# Mutating a minibinder against a thioredoxin-like protein

The target was a thioredoxin-like fold domain-containing protein from an unclassified member of the Paracoccaceae.

Target sequence: MRKLIQTTVTAVMIATAQASAAYELIMVEQQGCHYCERWKEEIGPIYPKTDVGMFAPIRMVDITNVDSTPEIAAAVVFTPTFIITDGERELTRMEGYMSEDFFWGVLEMILERETEFKATGR

The starting binder, 93 residues long: QRTFLDVFDEHAAKFREHLSDEAFAEIEQFLKDFEAAGYKDQPGITLAWMDSDGEIKTASTLEEGLAQLAESVAEDTERGAFGAHSLVIIAAQ

Modelled complex:
């Protein structure tokens, strides 16, 4: 009986890892970043409530922690830099932020090209 | 040798003709800030911008991208379309 319970727990953990397409959007930021503050004002409050935000949850990384963030494949020289990961490695990145509509457009284009994301409700 | 602002200045007359003063200043400041951050020779730079139809356009060099953006804003003005005038740099691989 105890071995059955252990096997079931192991199988559930493995299945959970497979079912979790752990995409993330890493926002590399730093203090005093004007473009980062604009993003946080314009996008930040709504991002987690969008289909994109639920598919690729945001994670903030300070630029001083880039070297200790294994998903980030290359140096970051501009903030904000948005890095799409599959939970293990960087797929692509977008450097800069100017406007809301453009941010959504580019991010959706990247996700449709690099992932199974579909720009439909949910 | 050629800076982001040198390339931008080659198209400045077209941008001034078709952009509001505020949009022009925002693009210029964005490129100035990018240059000040030490962003330079990045082979495979992908410049992205949005046309008035909401389509994302890309170019593989800053020079090509700014030239195409300048043409896009002129075409939008001719059609009476006044879309967003935004750009970012993408390292899409």
């Amino acid at each position: 009986m105890r071995k059955l319970i252990q096997t079931t727990v192991t199988a559930v953990m493995i299945a959970t890892a497979q079912a979790s397409a752990a995409y993330e959007l890493i926002m590399v930021e730093q203090q005093g970043c004007h473009y980062c503050e604009r993003w946080k004002e314009e996008i930040g409050p709504i991002y987690p409530k969008t289909d994109v935000g639920m598919f690729a949850p945001i994670r903030m990384v300070d630029i001083t922690n880039v070297d200790s963030t294994p998903e980030i494949a290359a140096a970051v020289v501009f903030t904000p830099t948005f890095i799409i990961t599959d939970g293990e490695r960087e797929l692509t990145r977008m450097e800069g932020y100017m406007s809301e509509d453009f941010f959504w457009g580019v991010l959706e284009m990247i996700l449709e090209r690099e992932t199974e994301f579909k720009a439909t409700g949910r | 040798q050629r800076t982001f602002l040198d390339v931008f200045d080659e198209h400045a007359a077209k941008f001034r003709e078709h952009l509001s003063d505020e949009a022009f200043a925002e693009i210029e400041q964005f490129l100035k800030d990018f240059e000040a951050a030490g962003y330079k020779d990045q082979p495979g730079i992908t410049l992205a911008w949005m046309d008035s139809d909401g389509e994302i356009k890309t170019a593989s060099t800053l020079e090509e991208g700014l030239a195409q953006l300048a043409e896009s804003v002129a075409e939008d003005t001719e059609r009476g379309a006044f879309g967003a005038h935004s750009l970012v740099i993408i390292a899409a691989q």

The target's site included an exposed strand from Leu91 to Glu95, a largely hydrophobic surface running from Met98 to Ile110, and a neighbouring patch around Tyr35, Arg38, Val77 and Phe78. The binder met it mainly with its second helix and its three-stranded sheet.

All structures and binding changes here were computed by a predictive model rather than measured. Each mutant was made from the best binder so far, called the parent sequence, and compared with it.

## The binder's sheet

Trp49Val/Ile56Asn changed the binder's first two strands. Trp49 had only grazed the target's Phe102, while Ile56 lay against Phe102, Gly105, Val106 and Met109. The pair made predicted binding weaker, and no reliable complex emerged. A polar amide probably suited that greasy surface poorly, though removing the large tryptophan could also have unsettled the fold.

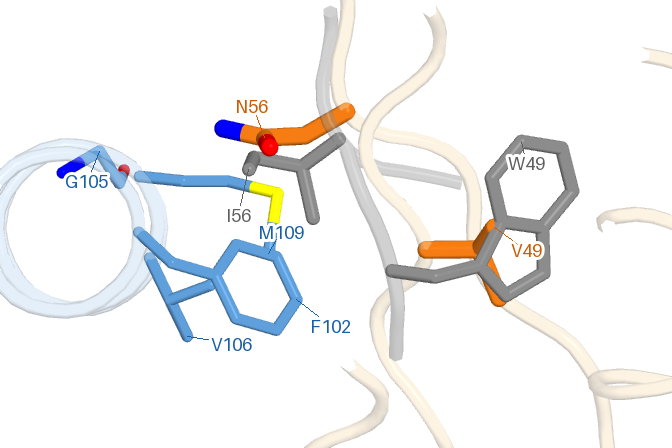
Ile56Asn and Trp49Val are shown near the target's Phe102, Gly105, Val106 and Met109, with old side chains gray, new ones orange and target residues blue. Dashes in these pictures mark polar contacts in a single prediction; the text goes by what most predictions agree on, which may be fewer bonds.

Met50Tyr/Val88Phe replaced two binder residues that touched the target's Phe102, with Val88 also reaching Met94. Predicted binding with these mutations worsened, and the binder's placement was uncertain. The added rings may have been too bulky to fit between the sheet and the target.

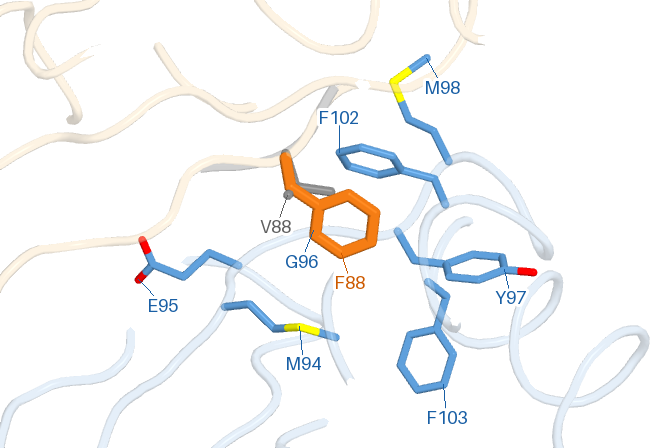
Val88Phe is shown with the target's Met94, Gly96, Met98 and Phe102.

Phe82Ser/Ile89Phe altered a loop residue with no consistent target contact and a third-strand residue whose backbone hydrogen-bonded to that of the target's Glu95. Applied to this binder, the mutations yielded a tighter predicted binder, which became the parent sequence. Phe89 kept the backbone bond and Ser82 stayed clear of the target. The binder's Ala37 gained the target's Val77, while its Leu87 lost Met98. These shifts did not clearly explain the gain.

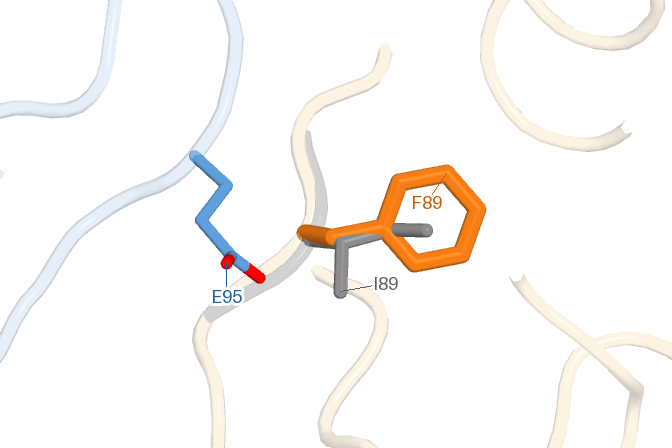
Ile89Phe is shown beside the target's Glu95.

## The second helix and the third strand

Phe34Ile/Ser86Thr/Phe89Met involved both elements. Phe34 had rested on the target's Phe78 and Glu95, Ser86 had touched Phe102 and hydrogen-bonded to Ser99, and Phe89 had supplied the backbone bond. Carrying these mutations, the binder was predicted to bind far worse than the parent sequence. Met89 preserved the backbone bond, but Ile34 reached only Phe78, and Thr86 touched Met98 and Phe102 without bonding to Ser99. Losing the ring and the serine's hydrogen bond were both plausible costs.

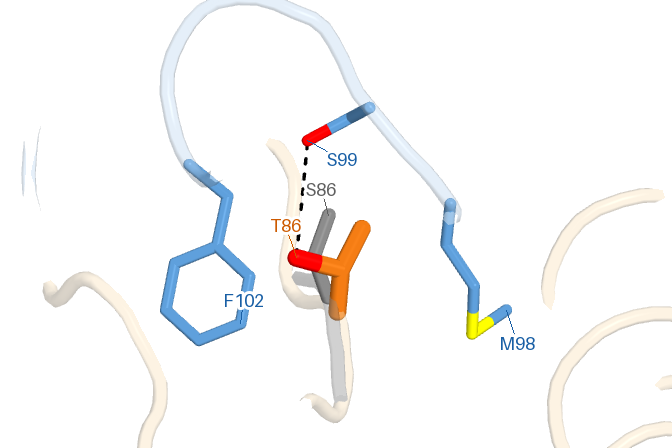
Ser86Thr is shown with the target's Met98, Ser99 and Phe102.

In Phe30Tyr/Ala48Val/Phe89Leu, the original Phe30 had nestled among the target's Tyr35, Phe78, Gly96 and Met98, Ala48 had touched Phe102, and Phe89 had paired with Glu95. As a variant of the parent sequence, this was a weaker predicted binder. Tyr30 hydrogen-bonded to the backbone of the target's Glu95 and Tyr97 but left Tyr35 and Phe78. Val48 added the target's Val106, which the binder's Ile56 lost, and Leu89 kept the pairing. Satisfying the new hydroxyl may have drawn the ring away from its aromatic neighbours.

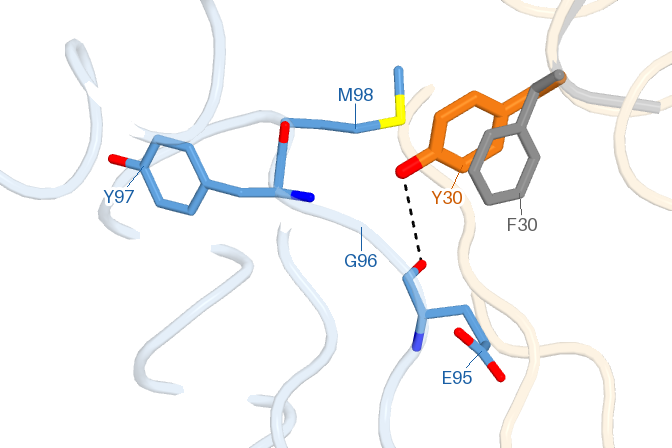
Phe30Tyr is shown with the target's Glu95, Gly96, Tyr97 and Met98, the old binder laid onto the new pose.

Phe30Leu/Phe34Leu/Ala37Tyr reworked the helix face that had covered the target's Tyr35, Val77, Phe78, Glu95, Gly96 and Met98. What it produced was much weaker predicted binding, with no dependable pose. The leucines probably could not replace the broad, flat rings, and Tyr37 may have crowded Val77.

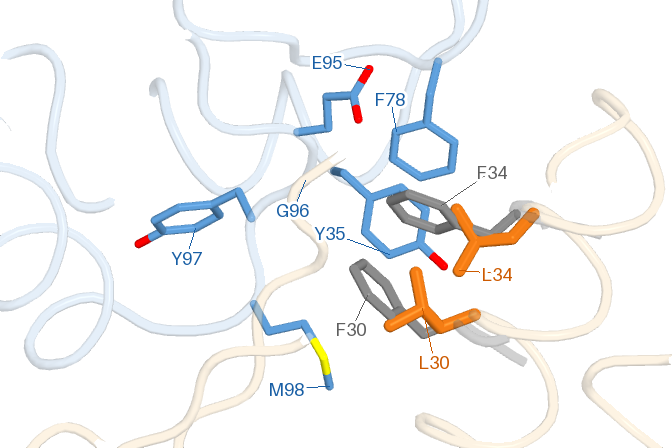
Phe30Leu and Phe34Leu are shown near the target's Tyr35, Phe78, Glu95 and Met98, the mutant laid onto the earlier design's pose.

Ile45Arg/Val88Ala changed a loop residue that had no stable target contact and the valine facing the target's Met94, Gly96, Phe102 and Val106. The pair made predicted binding stronger and was carried forward. Arg45 formed a salt bridge with the target's Glu95, and Ala88 still touched Met94 and Phe102. The binder's Ala91 and Gln93 gained backbone hydrogen bonds to the target's Arg93 and Leu91, respectively, and its Leu87 regained Met98. The smaller side chain may have let the strands zip together, although the salt bridge could equally have contributed.

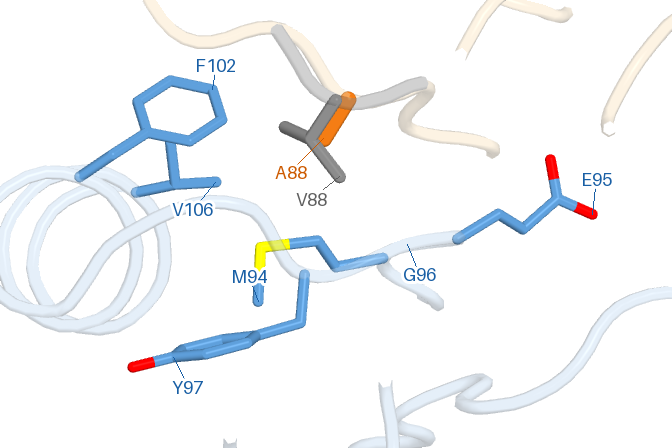
Val88Ala is shown with the target's Met94, Gly96, Phe102 and Val106.

Tyr39Arg/Phe89Ile restored the original residue at the backbone-paired position and replaced a loop tyrosine that had touched the target's Val77 and Phe78 and hydrogen-bonded to Glu95. Predicted binding worsened. Ile89 kept the pairing. Arg39 retained Val77 and formed a salt bridge with Glu95, but lost Phe78 and approached the target's Arg93. Repulsion and lost ring packing may have outweighed the new ion pair.

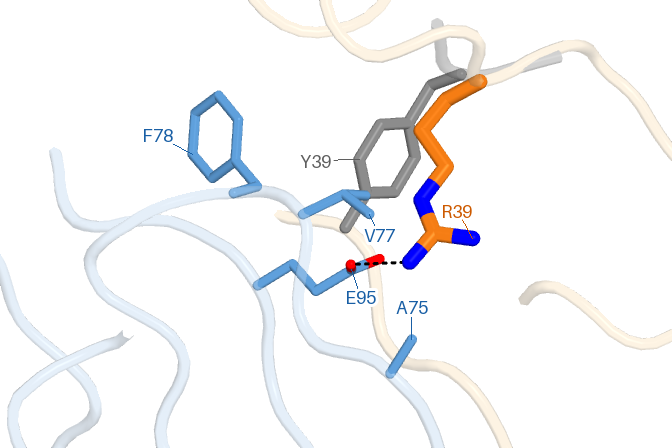
Tyr39Arg is shown with the target's Val77, Phe78 and Glu95.

Leu5Ile/Leu87Ile exchanged two leucines, one in the first helix without lasting target contact and one lying on the target's Met98. Applied to this binder, the mutations yielded a tighter predicted binder and the next parent sequence. Ile5 remained off the interface, Ile87 kept Met98, and the binder's Ile90 now reached the target's Ile110. Isoleucine's preference for strands might have steadied position 87, though the contacts changed little.

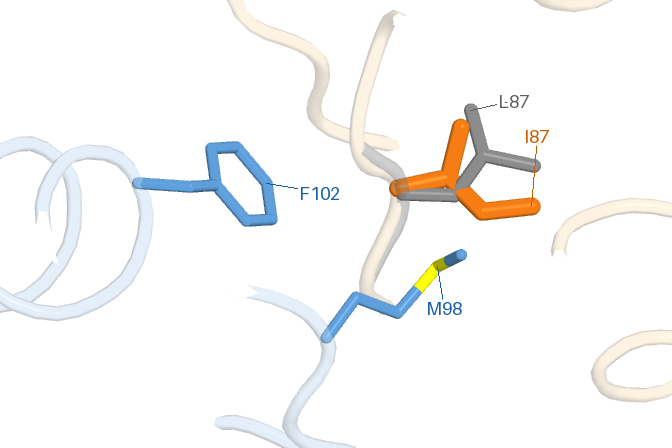
Leu87Ile is shown with the target's Met98 and Phe102.

## The two ends of the interface

Glu26Met/Ala37Glu/Ile90Leu/Ala92Gly spanned the site. Glu26 had formed a salt bridge with the target's Arg38, Ala37 had touched Val77, Ile90 had rested on Val106 and Ile110, and Ala92 had brushed Leu91 and Thr92. Carrying these mutations, the binder was expected to bind worse than the parent sequence. Met26 lay on the target's Met98 without the salt bridge, and Glu37 only skimmed Val77 and Phe78. Leu90 traded Ile110 for Met94, while Gly92 remained marginal. The lost ion pair was one likely cost among several.

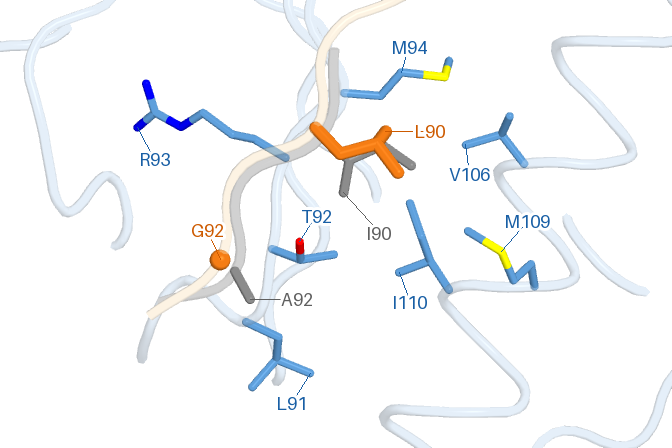
Ile90Leu and Ala92Gly are shown with the target's Leu91, Thr92, Met94, Val106 and Ile110.

Glu26Asn/Ile90Val/Gln93Asp revisited the Arg38 partner and the isoleucine on the target's Val106 and Ile110. It also changed the terminal glutamine, which had touched the target's Ala73, Glu90 and Leu91 and bonded to the Leu91 backbone. This variant was a weaker predicted binder. Asn26 scarcely reached the target's Met98, Val90 touched only Met94, and Asp93 lost the backbone bond and sat near the target's Glu114. Both ends of the interface appeared to suffer electrostatically.

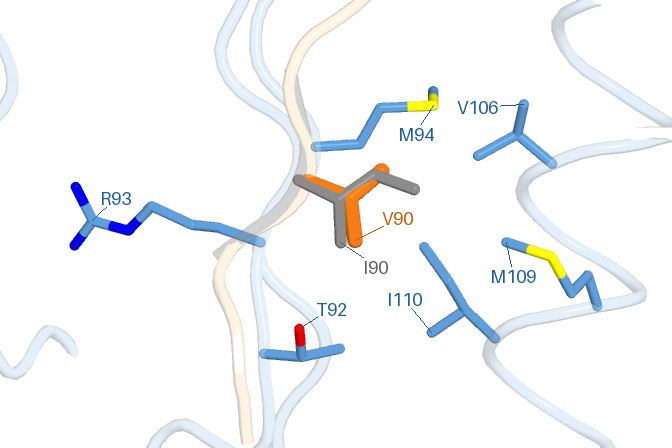
Ile90Val is shown with the target's Met94, Val106 and Ile110.

Glu26Leu/Ile90Val replaced the same salt-bridging glutamate and the same isoleucine, leaving the terminus alone. What it produced was far weaker predicted binding. Leu26 settled on the target's Tyr35 and Met98, and Val90 kept Ile110 but not Val106. The binder's Ala91 and Ala92 gained hydrogen bonds to the target's Thr92, while its Phe30 lost Gly96. The new contacts apparently could not make up for the missing charge and the shorter side chain at position 90.

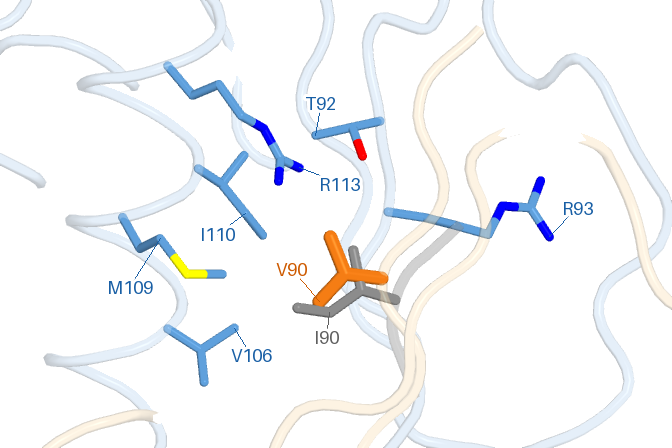
Ile90Val is shown with the target's Thr92, Val106, Met109 and Ile110.

Glu26Asp/Ile27Val/Ile56Leu/Gln93Ser changed the Arg38 partner, a neighbour that grazed the target's Met98, the isoleucine over Phe102 to Met109, and the glutamine paired with Leu91. Together they made predicted binding much weaker. Asp26 kept the charge but formed no salt bridge, probably because it was too short. Val27 remained peripheral, Leu56 lost the target's Gly105, and Ser93 kept the backbone bond but packed only against the target's Glu90.

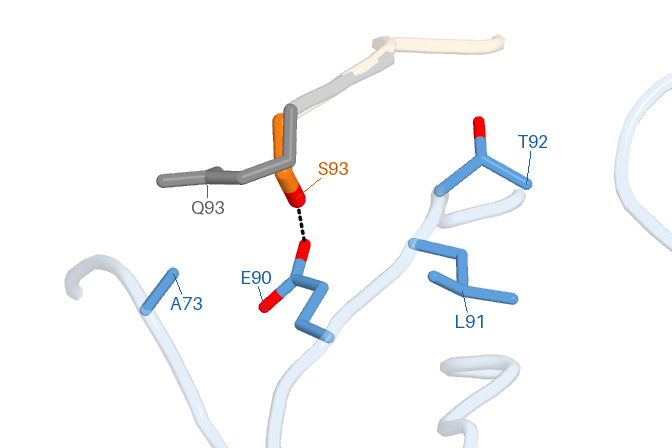
Gln93Ser is shown with the target's Ala73, Glu90 and Leu91.

## The surroundings of the target's Glu95, and the binder's scaffold

Tyr39Glu/Ser86Thr replaced the tyrosine touching the target's Val77, Phe78 and Glu95, and the serine that touched Met98 and Phe102 and bonded to Ser99. Predicted binding worsened sharply. Glu39 lost the ring's contacts and put a negative charge beside the target's Glu95, while Thr86 kept only Phe102. The binder's Gln93 also lost its backbone bond. Repulsion was a likely cause, and threonine's branch again seemed to hinder the Ser99 bond.

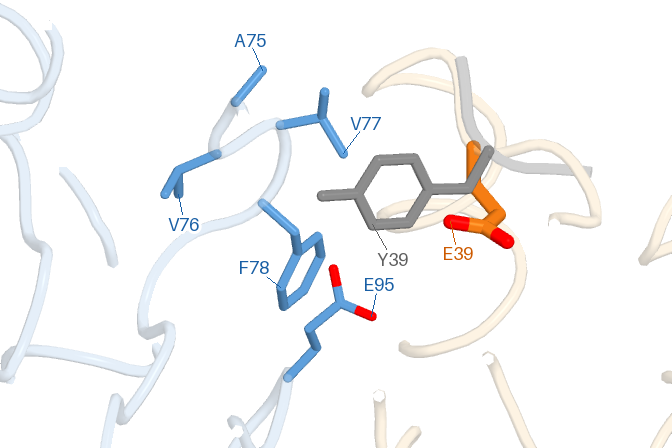
Tyr39Glu is shown with the target's Val77, Phe78 and Glu95.

Phe15Leu/Phe34Tyr/Glu63Asp combined two positions lacking regular target contact with the ring that lay on the target's Phe78 and Glu95. Applied to this binder, it yielded a tighter predicted binder and was adopted as the parent sequence. Tyr34 kept both contacts and added a hydrogen bond to Glu95, while Leu15 and Asp63 stayed off the interface. Adding a hydroxyl without sacrificing packing was the likeliest benefit, even though the binder's Arg45 now lay near the target's Arg93.

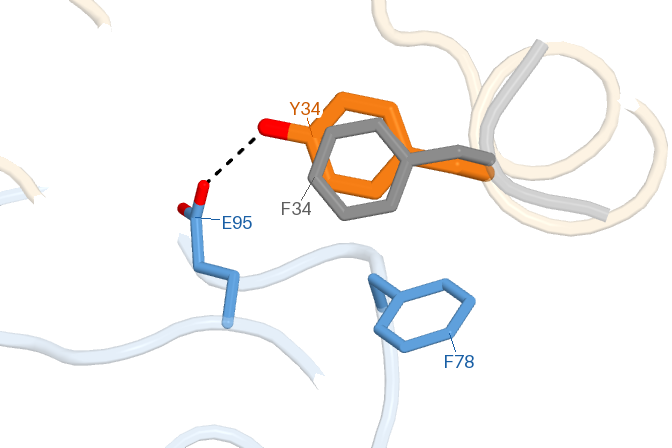
Phe34Tyr is shown with the target's Phe78 and Glu95.

Phe89Leu/Ile90Glu changed the residue paired with the target's Glu95 and its neighbour, which in this parent rested on Met94. Carrying both, the binder was predicted to bind far worse. Leu89 kept the backbone bond, and the binder's new Glu90 touched the target's Ile110 and formed a salt bridge with Arg113. However, neither it nor Ala88 still touched Met94. A carboxylate was probably costly in such hydrophobic surroundings, even with a partner.

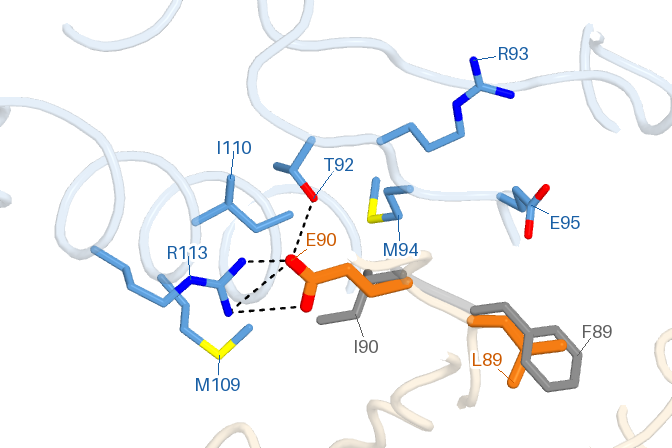
Ile90Glu and Phe89Leu are shown with the target's Met94, Glu95, Ile110 and Arg113.

Glu26Asp/Tyr34Arg altered the Arg38 partner and the tyrosine that held the target's Phe78 and Glu95. As a variant of the parent sequence, it was a much weaker predicted binder. Asp26 again missed Arg38. Arg34 touched Phe78 but bonded to the backbone of Glu95 rather than forming a salt bridge. The binder's Phe30 lost Phe78 and Gly96, and its Ala37 lost Val77, suggesting that the helix had become less well seated.

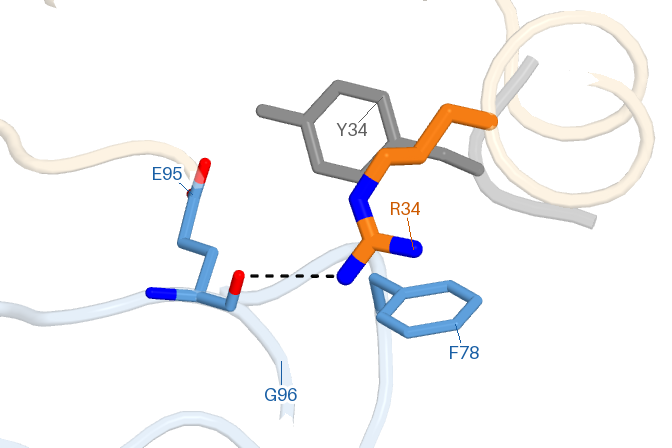
Tyr34Arg is shown with the target's Phe78, Glu95 and Gly96.

Phe4Leu/Lys32Arg/Lys57Val/Val73Ala changed residues in the three helices and the second strand, none of which had consistently touched the target. What it produced was tighter predicted binding, and it was kept. The new residues also stayed off the interface. The binder's Tyr34 gained the target's Val77 and its Phe89 packed against Glu95, while Ala37 lost Val77 and Tyr39 lost Val77 and Phe78. The contacts offered no clear explanation, so an indirect effect through the fold was possible.

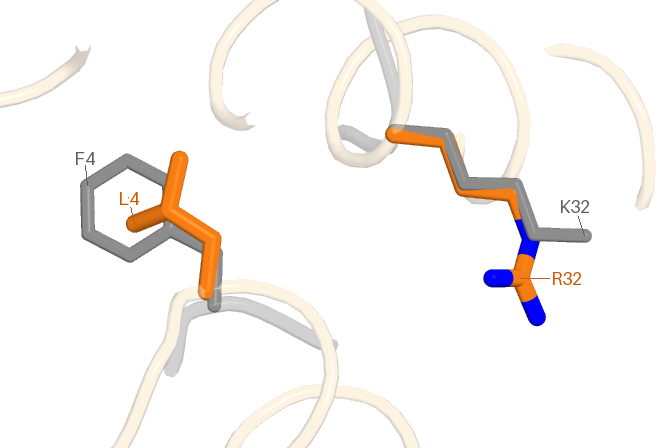
Phe4Leu and Lys32Arg are shown, with no target residue close enough to be drawn.

## The resulting binder

That mutant was the best overall, with a confidently modelled interface and far better predicted binding than the starting design.

Final sequence: QRTLIDVFDEHAAKLREHLSDEAFAEIEQFLRDYEAAGYKDQPGRTLAWMDSDGEIVTASTLDEGLAQLAESAAEDTERGASGAHSIAFIAAQ

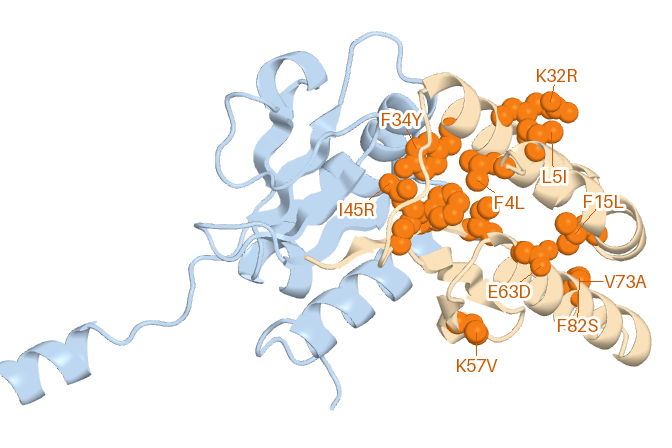
The whole final complex is shown with the target pale blue, the binder pale orange and the side chains that differ from the start as orange spheres.

## What the target wants

Every mutant combined mutations, so these preferences are inferences. The predictions favored a binder strand paired with the target's Leu91 to Glu95 through the backbone at positions 89, 91 and 93. Along that strand they favored Ser86 for the target's Ser99, Ile87 on Met98, a small residue at 88 and isoleucine at 90. The binder's Ala48, Met50 and Ile56 completed a nonpolar cover over the target's Phe102 and its helix.

On the binder's second helix, the predictions favored a glutamate at 26, long enough to reach the target's Arg38, and phenylalanine at 30 against Phe78, Gly96 and Met98. The target's Glu95 was well served by the binder's Tyr34 and Arg45, with tyrosine retained at 39.

They disfavored mutants with added bulk at binder positions 50 and 88, polar or charged groups at 56 or 90, threonine at 86, or no ring at 30 or 34. Like charges near the target's Arg93, Glu95 or Glu114 were generally best avoided, as were new polar bonds bought at the expense of existing packing.